Biochemist: How does a binder grip a surface that mixes aromatic rings, exposed backbone and charges of both signs? That is the problem on UPF0102 protein ENN72_02145, from a Bacillota bacterium.

The target is: MSSNREIGAHAENKAAEYLKQKGYHILEQNFRTPLGEIDIIAKNKRDIVFCEVKYRKGVKAPSLEMINKDKQKKIIKAAYAYIKKNEHKWKKPYDFRFDALGLSDREVIHIEGAFYEC

Our 91-residue starting minibinder is: DKIIEEYIKKIKEARRKGRVNGVLNNLRKLLDYAKDLSEETKKELREIYEKQKKRLERLIKVVENSKSPYLKKFKEQLKRLDELIKEIEKR

The predicted pose of the binder on its target:
């Protein structure tokens, strides 16, 4: 059996390939800060998207309730760190969105705007 | 009023997707449609305003030392938002 780290890395790579096939460009995977981390950062023409990836055997796509509020806050903090670090490189102002990708054995479910800061 | 409810639904969807101009544009449309607002509706719109203002203020702070277009964009959006809340309170 693969380790939990190997399973998580495999799921994140599958999520990245799904996003590429949907027309996203992957900017970064496993972006970490002292305040939080983001599994995948991607863009399209309009949005910079901060994605949380969950792999679940035999379950439907994740819901908003599956990403608890503390995790959402950590992702948001990491996203602001990423914006501060990189916004000078972006030639036009993107919108910023937080997504969830749920992977199971057979399905990829992509929830655009899964959460946002309150 | 079902039309007001639909605009509020559009505003909330725009917030969820990070579409600040979508929030501002649908607030403007709501105000162009409705000459009077109930106190219940005003309370709901105030809550949307406060959350959106907090987001914009945080984003401004993130990019405040930047020469990029983000600082100007966020400041203009915040100005529009503050003007809209004044109009909401007058209805």

Structural biologist: It has to cover nonpolar patches while finding partners for polar groups. Every structure and binding effect we discuss is computed rather than measured. Each step edits the best binder so far, the template.

Biochemist: Binder R55 touches target E117 and the F96 backbone, and binder R58 rests on target Y80. If you tried R to M at positions 55 and 58, what would you anticipate?

Structural biologist: Essentially no change in predicted binding, so the template stays. The methionines still meet target E117 and Y80, and their packing may offset the lost salt bridge and hydrogen bond.

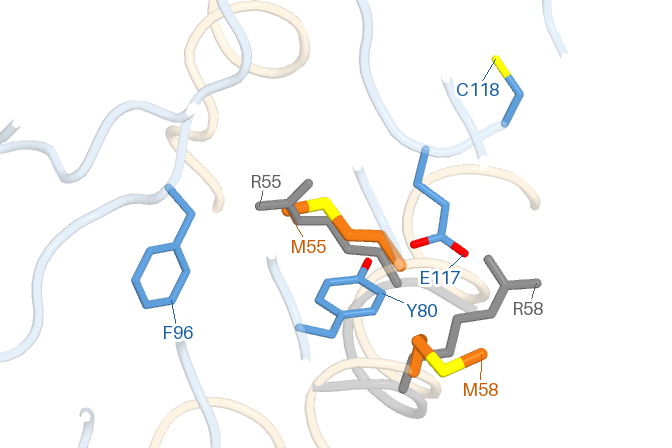
R to M at positions 55 and 58, with old side chains gray, new ones orange, and target Y80, F96, E117 and C118 blue. Only one of the repeated predictions is pictured each time, with dashes for its possible hydrogen bonds; the text counts only contacts that most of the models share.

Biochemist: Binder K17 lies against target R97 and pairs with E112. What's the likely effect of K to R at position 17?

Structural biologist: Likely a gain in binding, and R17 joins the template. It keeps the salt bridge and packs against both target residues, although binder R55 loses its backbone hydrogen bond. The flat guanidinium may stack well on target R97 despite their like charges.

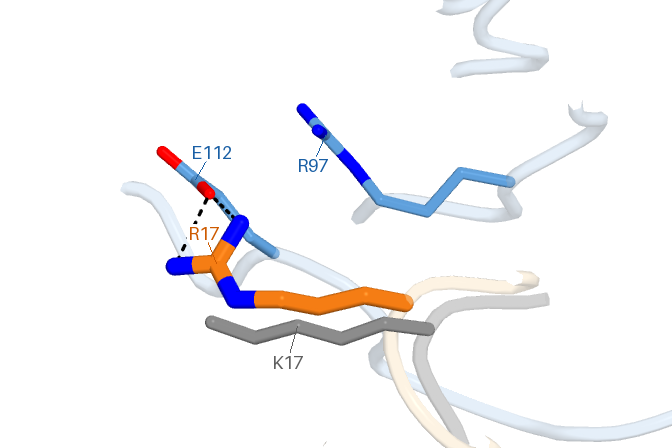
K to R at position 17, beside target R97 and E112.

Biochemist: Binder R19 pairs with target D47 and D95 but sits near R46 and R97; binder K51 grazes target C118. True or false: R to E at position 19 with K to S at position 51 changes binding very little.

Structural biologist: False; predicted binding improves, and both edits carry forward. E19 pairs with target R46, though near D47, and S51 grazes target E117. Binder R15, R55 and Y70 gain hydrogen bonds. Relief of positive-charge repulsion is plausible, but neither edit is isolated.

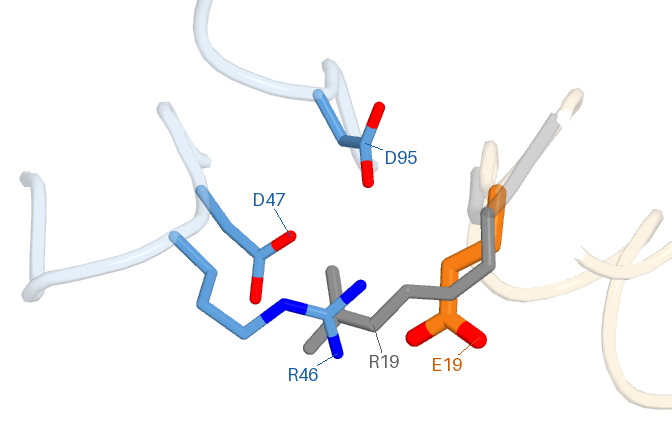
R to E at position 19, near target R46, D47 and D95.

Biochemist: Binder R16 hydrogen-bonds to the target backbone at E112 and G113 and touches Y116; binder R55 holds target F96 and E117. Is R to G at position 16 with R to L at position 55 expected to increase affinity?

Structural biologist: No; a decrease is expected. Both replacements only brush the target. Lost polar contacts probably outweigh a new salt bridge from binder R58 to target E117.

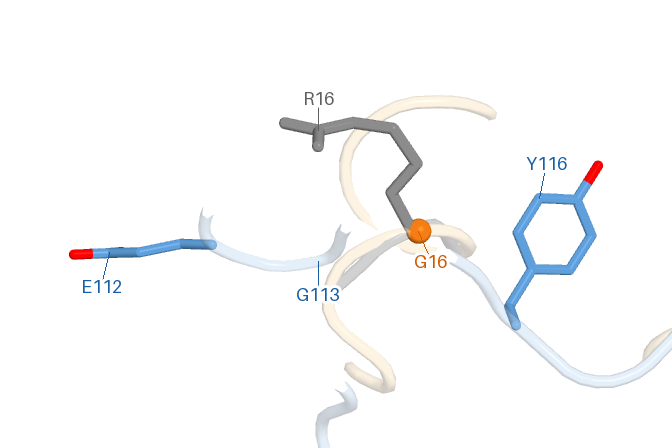
R to G at position 16, with target E112, G113 and Y116.

Biochemist: Binder R15 lies on target Y116 and hydrogen-bonds to it. With R to E at position 15, would the binder lose grip?

Structural biologist: Yes, its predicted grip loosens sharply. E15 touches the ring without the hydrogen bond, and its negative charge may be unwelcome near target E117.

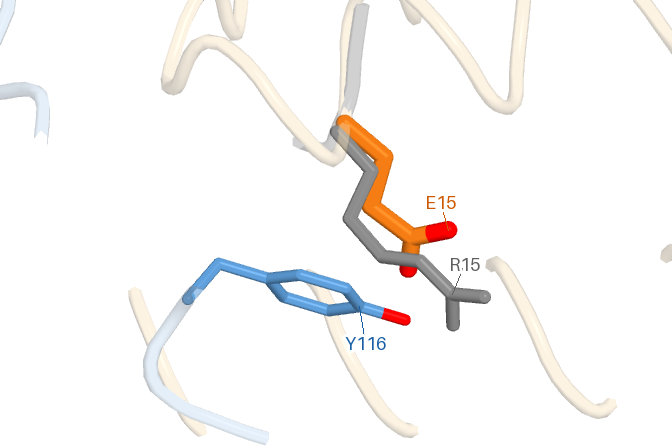
R to E at position 15, against target Y116.

Biochemist: At that same contact, what would you anticipate from R to K at position 15?

Structural biologist: A predicted decline, though milder than with glutamate. Lysine also touches target Y116 without the hydrogen bond, suggesting that both charge and the guanidinium group matter.

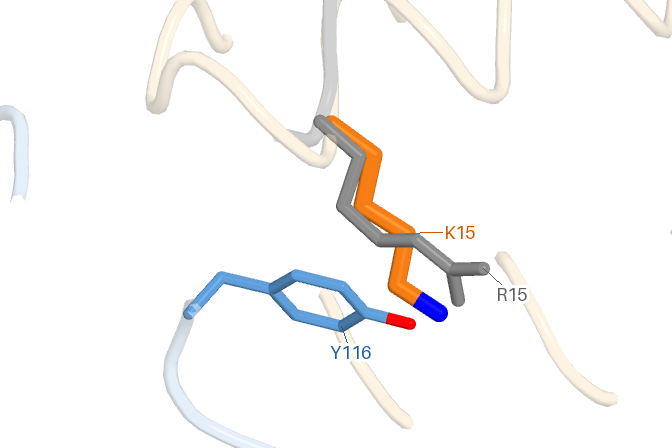
R to K at position 15, against target Y116.

Biochemist: Binder Y70 nestles among target E87, W90, P93 and F96, hydrogen-bonding to the K92 and Y94 backbone. What's the likely effect of Y to F at position 70?

Structural biologist: Likely no real change, so the template keeps tyrosine. F70 loses the hydrogen bonds but retains the packing and extends it to target Y94. The ring appears to matter more than the hydroxyl.

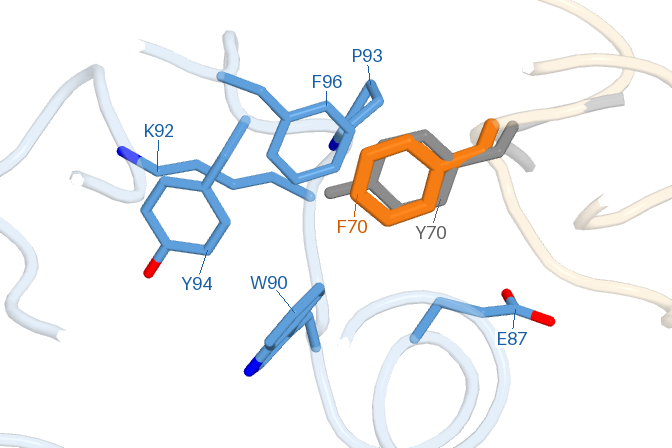
Y to F at position 70, among target E87, W90, K92, P93, Y94 and F96.

Biochemist: Binder V62 sits against target Y80, I83 and K84; binder F74 grazes target F96. True or false: V to L at position 62 with F to L at position 74 changes little.

Structural biologist: False; modelled binding deteriorates. L62 keeps the same neighbors, L74 has no lasting target contact, and binder R17 and Y70 lose some contacts. Either edit could disturb how the helices settle.

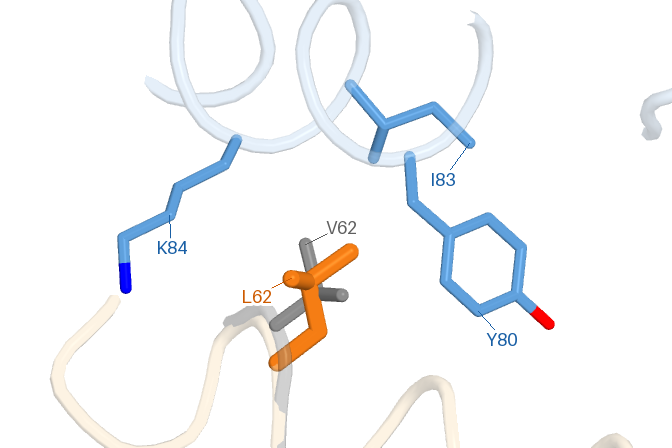
V to L at position 62, facing target Y80, I83 and K84.

Biochemist: Binder R16 holds the target backbone at E112 and G113, and binder L59 covers target Y80 and F96. Should R to H at position 16 with L to G at position 59 increase affinity?

Structural biologist: No; a large decrease is expected. The binder docks differently, with H16 at target Y94, D95 and F96, and G59 making no consistent contact. The original arrangement probably depends on one or both old side chains.

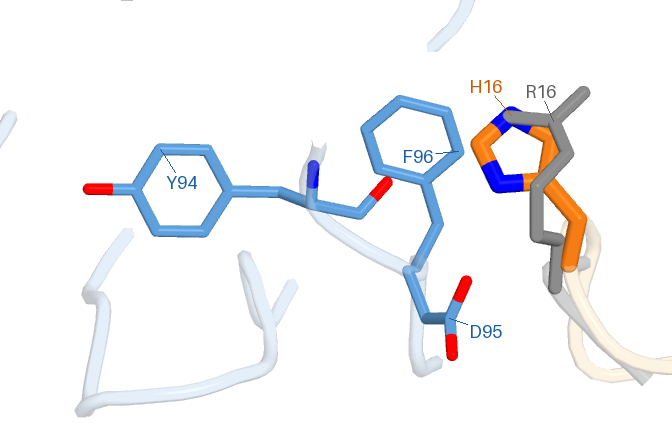
R to H at position 16, with the old binder laid onto the new pose beside target Y94, D95 and F96.

Biochemist: Would R to K at position 16 loosen the grip on that E112 and G113 backbone of the target?

Structural biologist: Yes, predicted binding weakens. K16 only skims the target, and the backbone hydrogen bonds disappear. Positive charge apparently cannot replace arginine's reach and spread of donors.

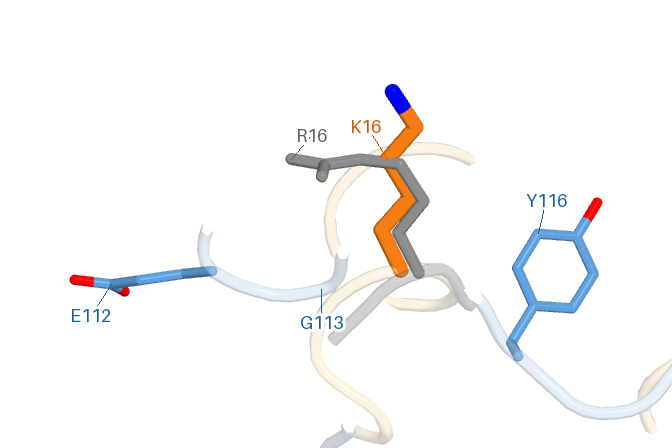
R to K at position 16, with target E112, G113 and Y116.

Biochemist: Binder R17 meets target R97 and E112, and binder L59 meets target Y80 and F96. What would you anticipate from R to A at position 17 with L to K at position 59?

Structural biologist: A steep predicted decline, with no reliable docking arrangement. Removing a salt bridge or putting charge on an aromatic patch could each contribute.

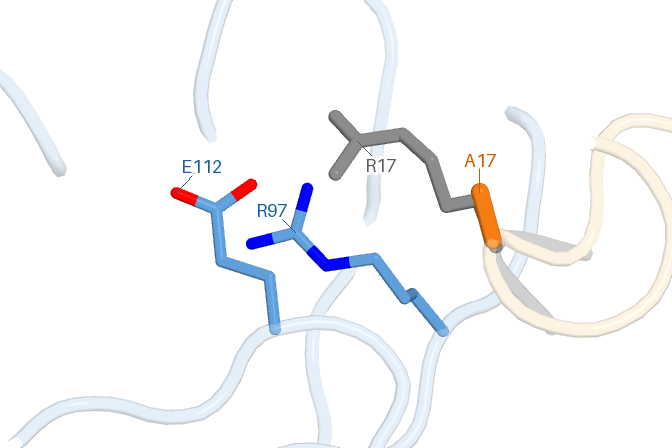
R to A at position 17, laid onto the template's pose near target R97 and E112.

Biochemist: Binder S51 only grazes target E117. What's the likely effect of S to Y at position 51?

Structural biologist: Likely a loss in binding. Y51 adds packing with target Y116 and E117 and hydrogen bonds to the latter, while binder Y70 loses its bond to target K92. The contacts don't readily explain the decline.

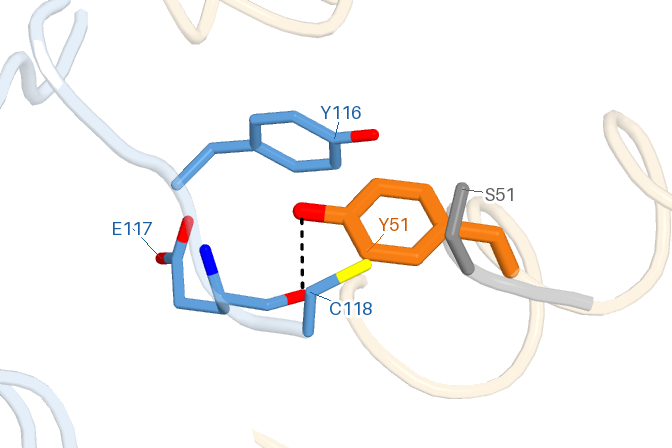
S to Y at position 51, beside target Y116, E117 and C118.

Biochemist: Binder V62 touches target Y80, I83 and K84, and binder S66 hydrogen-bonds to target E87. True or false: V to S at position 62 with S to D at position 66 changes little.

Structural biologist: False; predicted binding deteriorates greatly, and the binder's placement becomes uncertain. Lost nonpolar packing, repulsion from target E87, or both may be responsible.

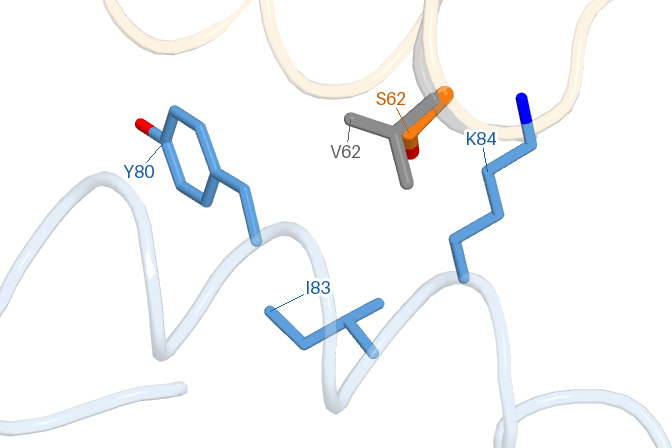
V to S at position 62, laid onto the template's pose near target Y80, I83 and K84.

Biochemist: Binder K54 brushes target C118, and binder R55 holds target F96 and E117. Is K to A at position 54 with R to K at position 55 expected to increase affinity?

Structural biologist: No; a large decrease is expected. A54 has no stable contact, and K55 keeps the salt bridge but loses the backbone hydrogen bond. The earlier methionine variant loses that bond without penalty, so this is an incomplete explanation.

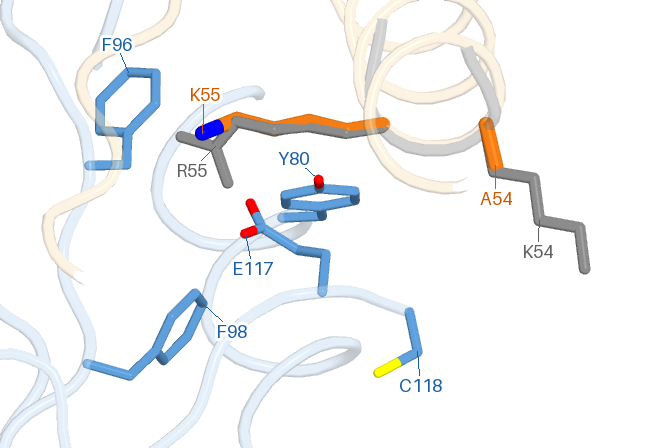
K to A at position 54 and R to K at position 55, with target Y80, F96, F98, E117 and C118.

Biochemist: Return to binder R16, at target E112, G113 and Y116. Would R to G at position 16 alone cost grip?

Structural biologist: Yes, the predicted grip loosens greatly. G16 hardly reaches the target, which points to the lost hydrogen bonds and packing. Why the decline is milder alongside binder L55 is unclear.

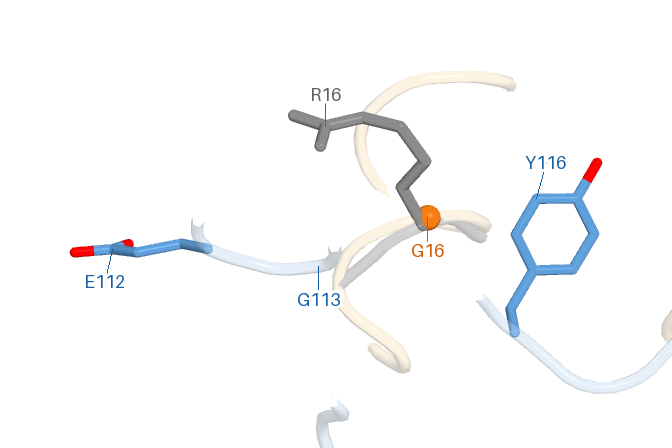
R to G at position 16, beside target E112, G113 and Y116.

Biochemist: Binder G18 skims target D95 and F96, and binder V63 rests on target E87. What would you anticipate from G to N at position 18 with V to P at position 63?

Structural biologist: A large predicted decline, without a dependable bound structure. Asparagine might crowd the binder's loop, and proline might disrupt its third helix.

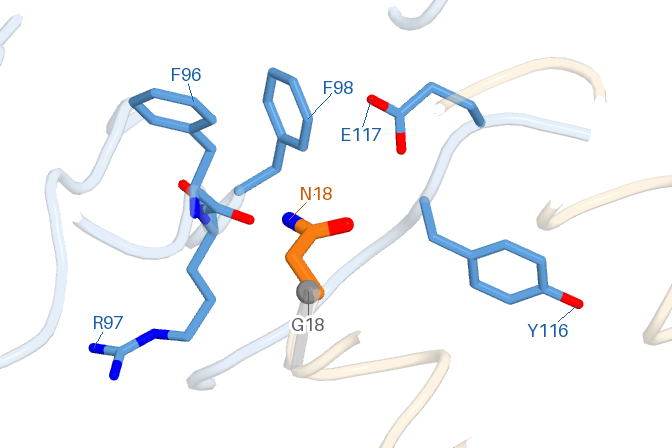
G to N at position 18, laid onto the template's pose near target F96, R97, F98, Y116 and E117.

Biochemist: Binder K73 lies on target P93, hydrogen-bonds to its backbone and pairs with D95. What's the likely effect of K to M at position 73?

Structural biologist: Likely a severe loss, with no convincing placement of the binder. Methionine is similar in size but lacks the charged amine, so those polar contacts seem central.

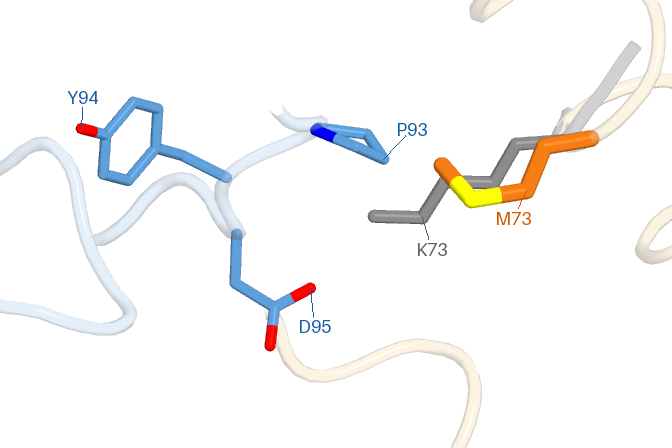
K to M at position 73, laid onto the template's pose near target P93, Y94 and D95.

Biochemist: Binder R16 bonds to target E112 and G113, and binder S66 to target E87. True or false: R to M at position 16 with S to K at position 66 changes little.

Structural biologist: False; computed binding deteriorates sharply, and the docking is unresolved. Methionine cannot supply arginine's hydrogen bonds, though lysine's bulk may also contribute.

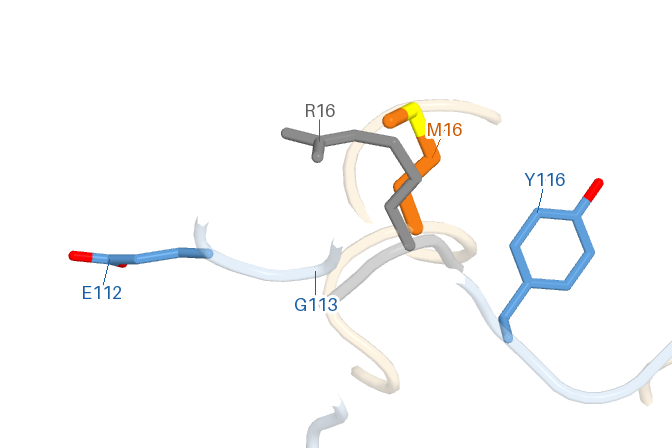
R to M at position 16, laid onto the template's pose near target E112, G113 and Y116.

Biochemist: Binder R17 lies against target R97 and pairs with E112. Is R to H at position 17 expected to increase affinity?

Structural biologist: No; a decrease is expected. H17 still touches target R97, but the E112 salt bridge becomes a hydrogen bond. A shorter, mostly neutral side chain probably suits that carboxylate less well.

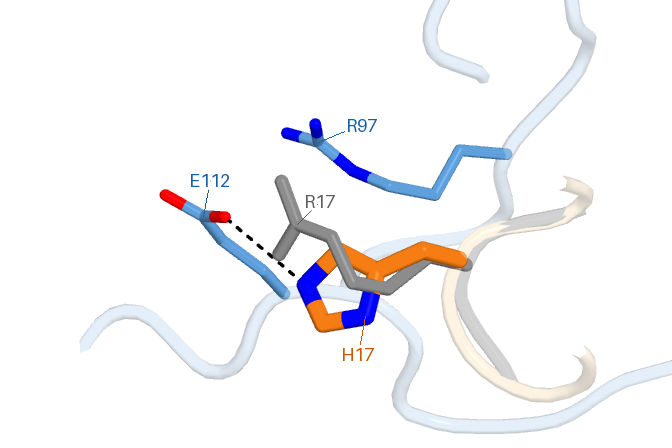
R to H at position 17, beside target R97 and E112.

Biochemist: Which design comes out best overall?

Structural biologist: The template carrying K to R at position 17, R to E at position 19 and K to S at position 51. Its predicted binding is far better than the starting design's, and its interface is modelled with confidence.

Its sequence is: DKIIEEYIKKIKEARRRGEVNGVLNNLRKLLDYAKDLSEETKKELREIYESQKKRLERLIKVVENSKSPYLKKFKEQLKRLDELIKEIEKR

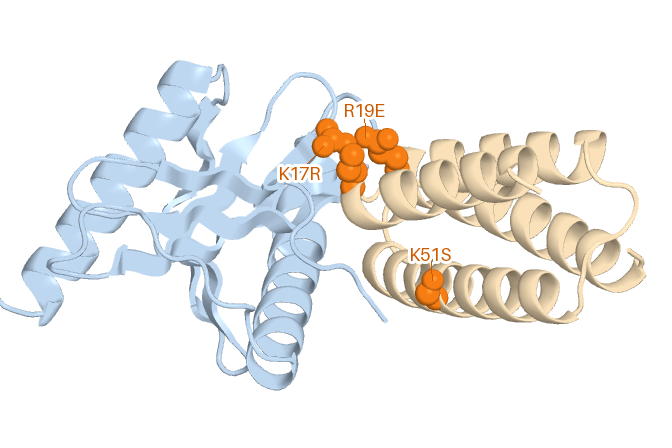
The final complex, with the target pale blue, the binder pale orange and side chains that differ from the start as orange spheres.

Biochemist: So what does this target want from a binder?

Structural biologist: The predictions favor arginines at binder positions 15, 16 and 17, serving respectively the target's Y116, its E112 and G113 backbone, and its E112 carboxylate. They also favor binder K73 at target P93 and D95, and accept tyrosine or phenylalanine at position 70. Single edits support each of these.

Evidence from paired edits is less direct. It favors binder E19 near target R46 together with S51, nonpolar L59 and V62 around target Y80, and S66 by target E87. Methionines at positions 55 and 58 are tolerated together in the starting design.

The predictions argue against treating lysine as equivalent to arginine, removing the charge at position 73, or adding tyrosine at position 51 just to gain contacts. More tentatively, they discourage glycine, proline or new charge on the nonpolar face of the binder's third helix.